Interviewer: What surface does this minibinder cover on its target, small ribosomal subunit protein uS8?

The target sequence is MVRMNVLADALKSINNAEKRGKRQVLLRPCSKVIVRFLTVMMKHGYIGEFEIIDDHRAGKIVVNLTGRLNKCGVISPRFDVQLKDLEKWQNNLLPSRQFGFIVLTTSAGIMDHEEARRKHTGGKILGFFF

The starting binder is SEEEEFIRLVRRAIRRLRRRIERLRNGEPDPDLVADAIEEAFEVVFRDQFDSEEVKRLMREYRRLRRELYEEFRRKKREAEEEEERQ

Predicted structure:
Amino acid sequence: MVRMNVLADALKSINNAEKRGKRQVLLRPCSKVIVRFLTVMMKHGYIGEFEIIDDHRAGKIVVNLTGRLNKCGVISPRFDVQLKDLEKWQNNLLPSRQFGFIVLTTSAGIMDHEEARRKHTGGKILGFFF
Amino acid sequence: SEEEEFIRLVRRAIRRLRRRIERLRNGEPDPDLVADAIEEAFEVVFRDQFDSEEVKRLMREYRRLRRELYEEFRRKKREAEEEEERQ
Repeated sequence: MVRMNVLADALKSINNAEKRGKRQVLLRPCSKVIVRFLTVMMKHGYIGEFEIIDDHRAGKIVVNLTGRLNKCGVISPRFDVQLKDLEKWQNNLLPSRQFGFIVLTTSAGIMDHEEARRKHTGGKILGFFF
Repeated sequence: SEEEEFIRLVRRAIRRLRRRIERLRNGEPDPDLVADAIEEAFEVVFRDQFDSEEVKRLMREYRRLRRELYEEFRRKKREAEEEEERQ
């Protein structure tokens, strides 16, 4: 089953590059899921800006790394999280906002757990970063 | 029973957390120890559907140890950064 392999590979590349002290990493292929996950990380300052490169194939992404990211990862299996349980999940998984974020896929798109709560939506767990 | 199985799961998770905390205290701030704990926590939280006093007590201890792990990681990370700046 190939539902999350592309995202998992991209996040693994980021983790490896951060571990090695690199300032940039090249990701391929580009996909909407990867771009949206990166957007959440960039929004919270865990990575720098990234650039999408059209190579007339599946695309590439150059991500600038700041050294602030400790780890990002995909969660498997996809746990369903209902809105009523979202605070329970946050309190049990992330003891404070400063520690990190849970990333969800929802009917309104891919977002972090704080945005999901503000939008009053549940979804499925995609991953995390801290 | 399902509850007994869950209790065993949580007790194993607690033991793993204690070992991870000790590794953090005795070594470099390794984010893989924290990531492993987060991944484990998803399974524990997903399966927590019981209200017995034993489960409540275990889950309080489990959450306390996860907070301790996260705080120890932050502390060790700050120490490593301060050490580099001292040079």

Designer: It covers a largely hydrophobic stretch: strand residues I75, I102, I125, F128 and F130, helix residues W89 and L93, and loop residues F79, P95 and F99. Target N70, K71, K88 and N92 add polar groups. The binder lays its second and third helices across them. All the structures and binding outcomes we discuss are computed predictions, not measurements.

Interviewer: The best design so far is our reference. What does F42->M/V45->M do?

Designer: On the binder's second helix, F42 touches target I75, F79, W89, L93, I102 and I125, while V45 meets target W89 and N92. Predicted affinity is about the same, so the start remains the reference. M42 loses target I102 and M45 adds target K88 and L93, so the effects may offset each other.

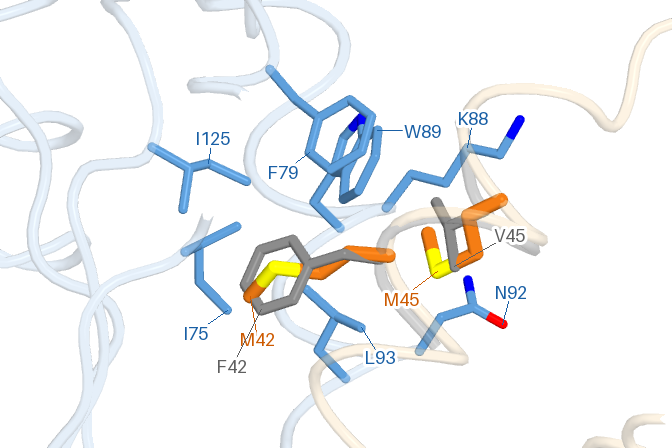
F42->M/V45->M by target I75, F79, W89 and L93, with old side chains gray, new ones orange and target residues blue. Each close-up shows one of several predicted models, with close polar atoms joined by dashes; the text goes by what most predictions agree on, which may be fewer bonds.

Interviewer: And V45->M alone?

Designer: Replacing just that valine, beside target W89 and N92, gives a better predicted binder and a new reference. The longer, flexible methionine keeps both contacts and reaches target L93, probably burying more hydrophobic surface. This suggests F42->M cancels the gain in the double mutant.

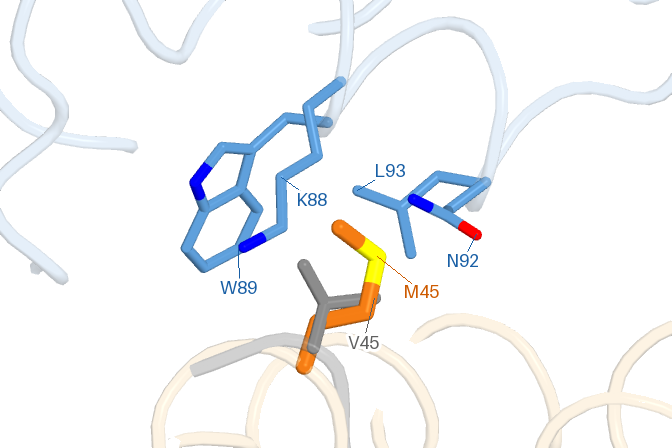
V45->M by target K88, W89, N92 and L93.

Interviewer: How about D32->Y/F46->H?

Designer: Both lie on the second helix, where D32 forms salt bridges with target K19 and K71, and F46 rests against target F79 and W89. Predicted affinity is lower. Tyrosine touches K71 without pairing charges, and histidine keeps only F79. The lost salt bridges may matter, but the mutations aren't separated.

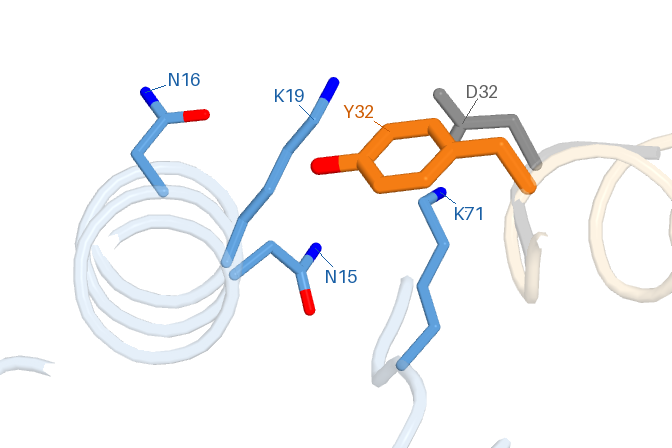
D32->Y by target K19 and K71.

Interviewer: What happens with M45->G/K77->Q?

Designer: M45 covers target W89, N92 and L93, and K77, on the third helix, hydrogen bonds to target N70. This mutant is a poorer predicted binder. Glutamine preserves the bond, whereas glycine only grazes W89, making the missing methionine the likelier cause.

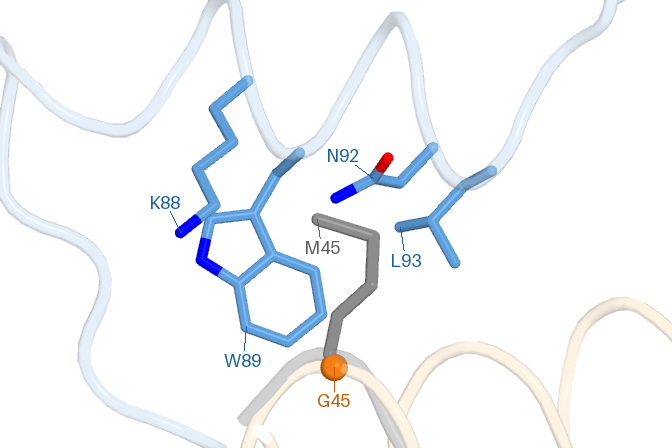
M45->G by target W89, N92 and L93.

Interviewer: And P31->D/F46->R?

Designer: P31, early in the second helix, sits against target N70 and F130, and F46 against target F79 and W89. Predicted affinity is far lower. D31 exchanges F130 for target K71, R46 retains only W89, and binder E39 leaves target I75. Charges near aromatic surface may be costly to bury, though either mutation could be responsible.

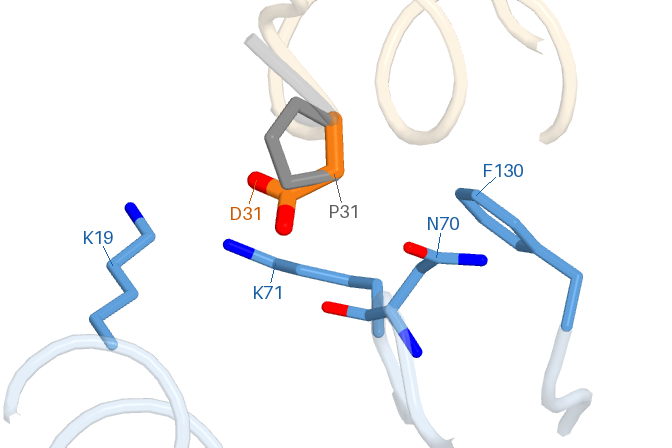
P31->D by target N70, K71 and F130.

Interviewer: What about A41->G/F46->S?

Designer: A41, on the second helix, hardly reaches target L93, while F46 contacts target F79 and W89. Predicted affinity is essentially unchanged, and the reference stays. G41 remains marginal and S46 keeps only F79, but binder R66 and Y70 gain contacts with target L93 and L94, respectively. Those may compensate, or the ring at 46 may contribute little.

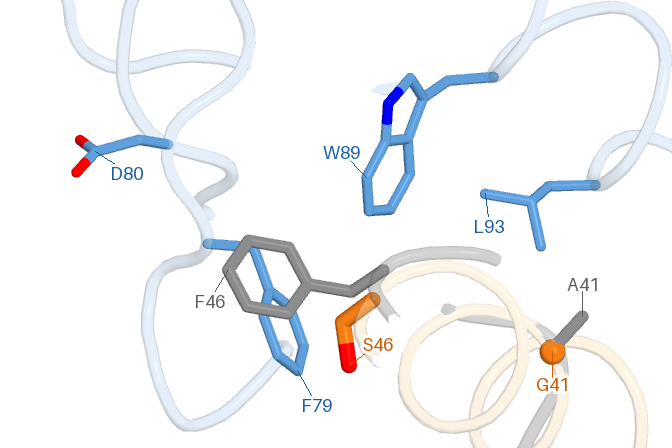
A41->G/F46->S by target F79, W89 and L93.

Interviewer: How does Y70->F fare?

Designer: Binder Y70, on the third helix, lies against target L93, P95 and F99 and hydrogen bonds to the L93 backbone. The mutant is a comparable predicted binder and isn't kept. Phenylalanine loses the bond but touches the same residues, suggesting the ring matters more than the hydroxyl.

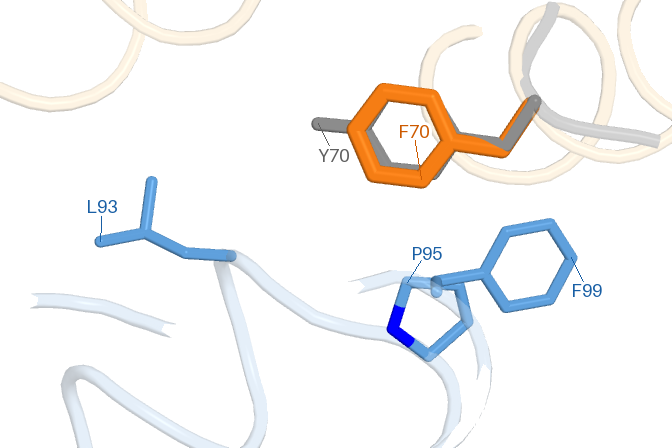
Y70->F by target L93, P95 and F99.

Interviewer: And P31->V?

Designer: The proline touches target N70 and F130, and with valine there, predicted affinity is lower. V31 misses F130, and binder F46 loses target W89. Being nonpolar seems insufficient here; proline's compact ring may fit better or help set the start of the helix.

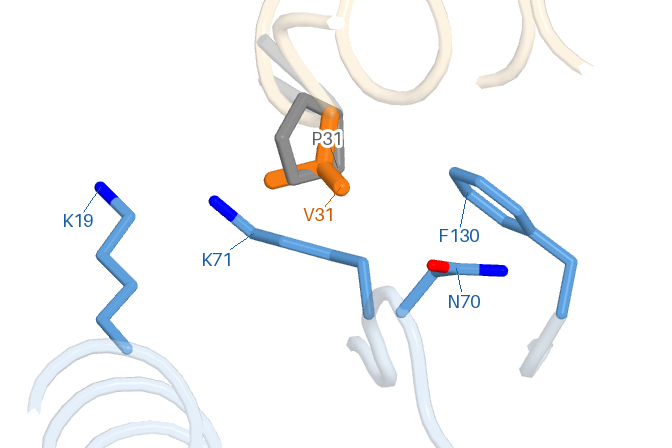
P31->V by target N70, K71 and F130.

Interviewer: What comes of F42->L/F46->Y?

Designer: F42 reaches into the target's hydrophobic cluster as far as I102 and I125, with binder F46 alongside on target F79 and W89. The pair makes a poorer predicted binder. Tyrosine keeps its contacts, but leucine loses I102 and I125. Its shorter reach is a plausible cause, though the added hydroxyl can't be excluded.

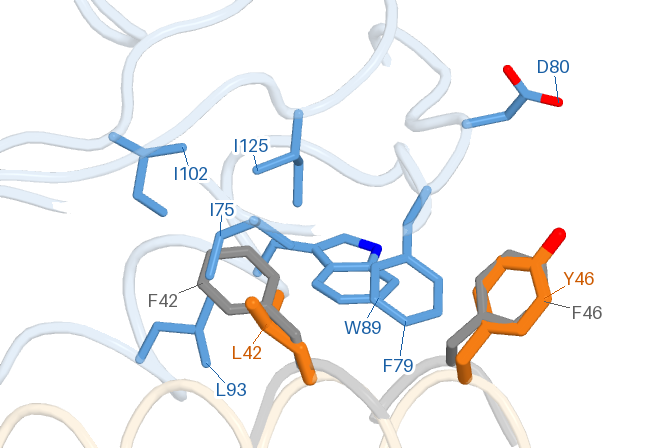
F42->L/F46->Y by target F79, W89, I102 and I125.

Interviewer: What about P31->H?

Designer: This again replaces the proline against target N70 and F130. Predicted affinity is much lower. Histidine hydrogen bonds to both the side chain and backbone of N70, yet loses F130. Aspartate and valine lose it too, so that contact may be worth more than the new bonds.

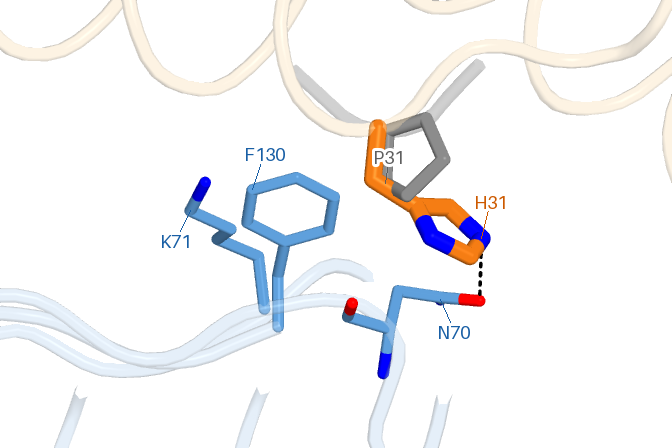
P31->H by target N70, K71 and F130.

Interviewer: And A41->G/R66->M?

Designer: A41 skims target L93, while R66, on the third helix, touches target N92 and hydrogen bonds to its backbone. Predicted affinity is higher, and both mutations join M45 in the reference. M66 settles against L93, G41 still makes little contact, and binder Y70 gains target L94. Methionine plausibly suits the leucine better than a charged arginine does, but neither mutation is tested alone.

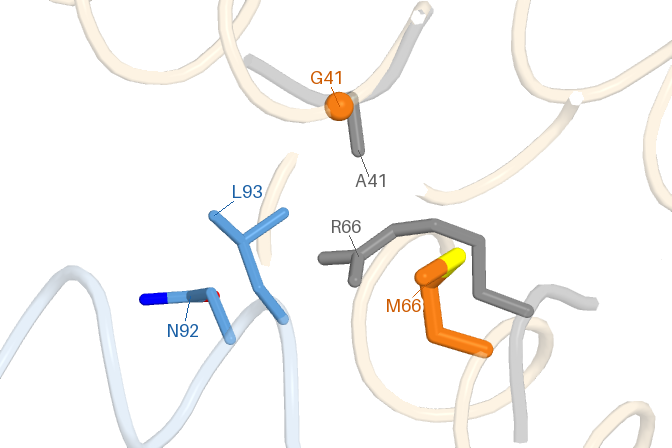
A41->G/R66->M by target N92 and L93.

Interviewer: What does F42->M/Y70->F do?

Designer: F42 occupies the cluster around target I102 and I125. Binder Y70 spans target L93, L94, P95 and F99, bonding to the L93 backbone. The result is a better predicted binder, which becomes the reference. Both new side chains keep those neighbors, and the hydrogen bond goes, so the contacts don't explain the gain. Neither mutation helps in the earlier mutants; their pairing or the changed background may matter, since M42 now reaches I102.

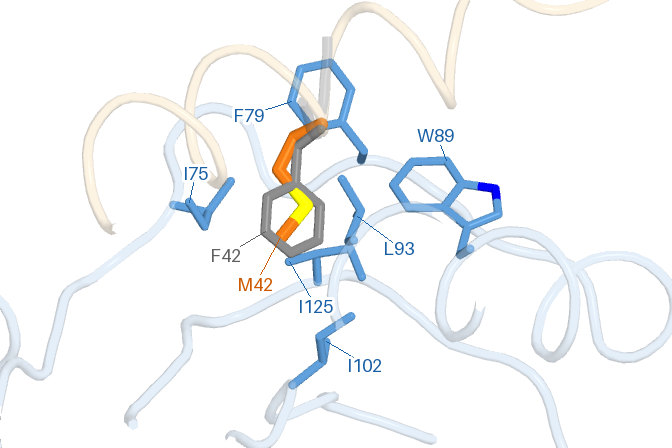
F42->M by target I75, F79, W89, L93, I102 and I125.

Interviewer: How about R63->N?

Designer: R63, on the third helix, leans on target N92. Predicted affinity is lower with asparagine. It keeps that contact and even adds a hydrogen bond, so the contacts offer no explanation. Asparagine's weaker tendency to form helices is one possibility.

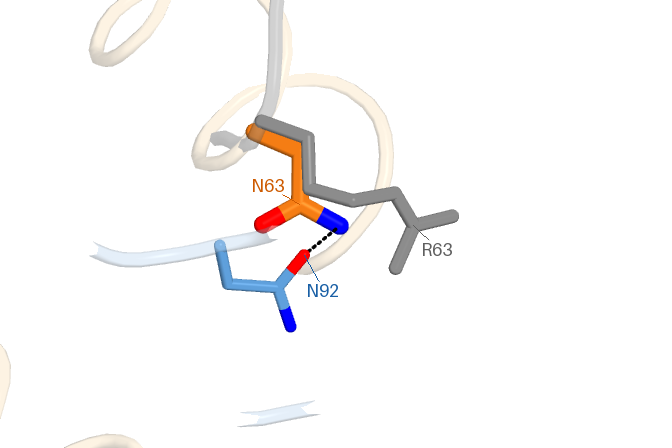
R63->N by target N92.

Interviewer: And F73->V?

Designer: F73 extends from the third helix onto target N70, F99 and F130. This mutant is a far poorer predicted binder. Valine makes no consistent contact with the target, and binder E39 loses target F128. The small side chain probably cannot span the aromatic patch.

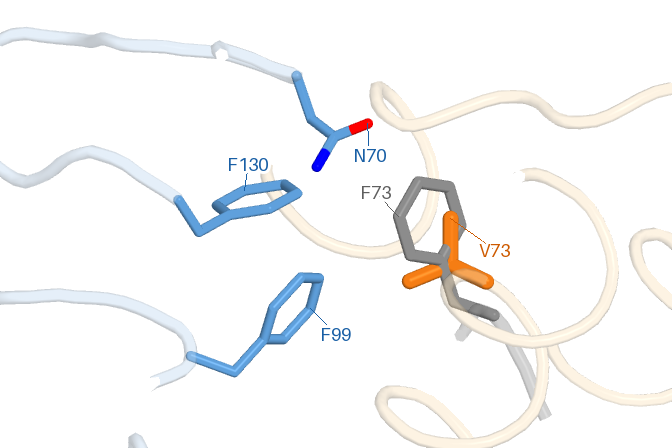
F73->V by target N70, F99 and F130.

Interviewer: What happens with F46->G?

Designer: F46 rests on target F79 and W89. Predicted affinity holds roughly level, and the reference is unchanged. Glycine scarcely brushes either residue, and binder E39 loses target I75. The ring appears dispensable despite its place in the interface.

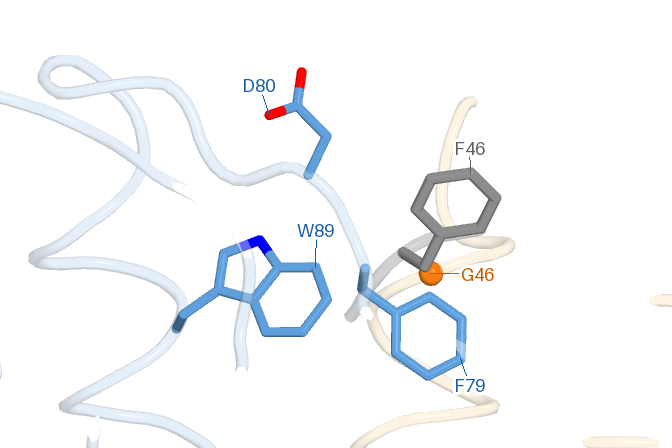
F46->G by target F79, D80 and W89.

Interviewer: And G41->I?

Designer: G41 has only a glancing contact with target L93. With isoleucine, predicted affinity is far lower. I41 meets target N92 and binder E71 gains target F99, but binder E39 loses target I75 and F128, and binder F46 loses target W89. The branched bulk may shift the helix where alanine and glycine both fit.

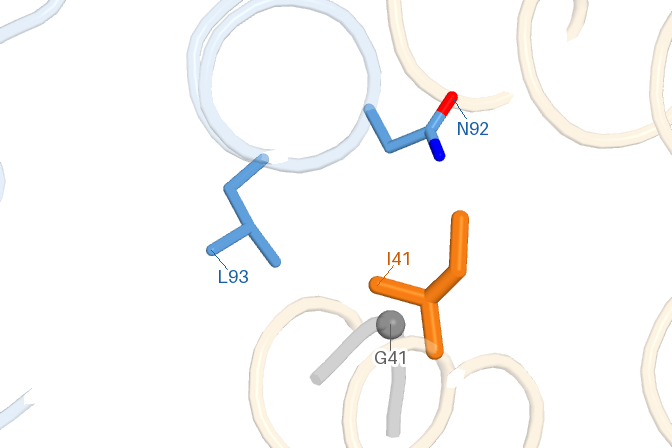
G41->I by target N92 and L93.

Interviewer: Which design is best overall?

Designer: The one carrying A41->G/F42->M/V45->M/R66->M/Y70->F. It is a far better predicted binder than the start, with a confidently modelled interface.

Its sequence is SEEEEFIRLVRRAIRRLRRRIERLRNGEPDPDLVADAIEEGMEVMFRDQFDSEEVKRLMREYRRLMRELFEEFRRKKREAEEEEERQ

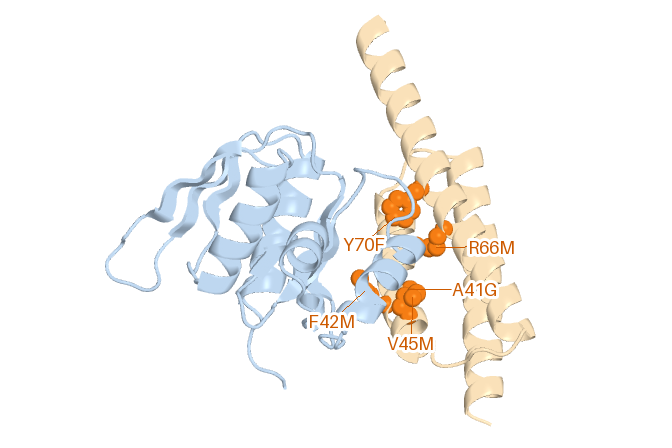
The final complex, with the target pale blue, the binder pale orange and side chains that differ from the start as orange spheres.

Interviewer: So what does this target want from a binder?

Designer: The predictions favor well-fitted nonpolar side chains over two patches. Around target F99 and F130, they favor proline at binder position 31 and a large aromatic at 73. Around target W89 and L93, they favor methionine at binder 45 and a side chain at 42 that reaches target I102 and I125, either phenylalanine or, depending on context, methionine. Binder M66 is favored together with G41, and the ring at binder 70 needs no hydroxyl. Binder D32's salt bridge to target K71 seems worth keeping, though that evidence comes from a double mutant, while binder 46 can be small.

On the binder, the predictions argue against bulk at 41, a small residue at 45 or 73, asparagine at 63, and replacing P31. An added hydrogen bond is no guarantee of higher predicted affinity on this surface.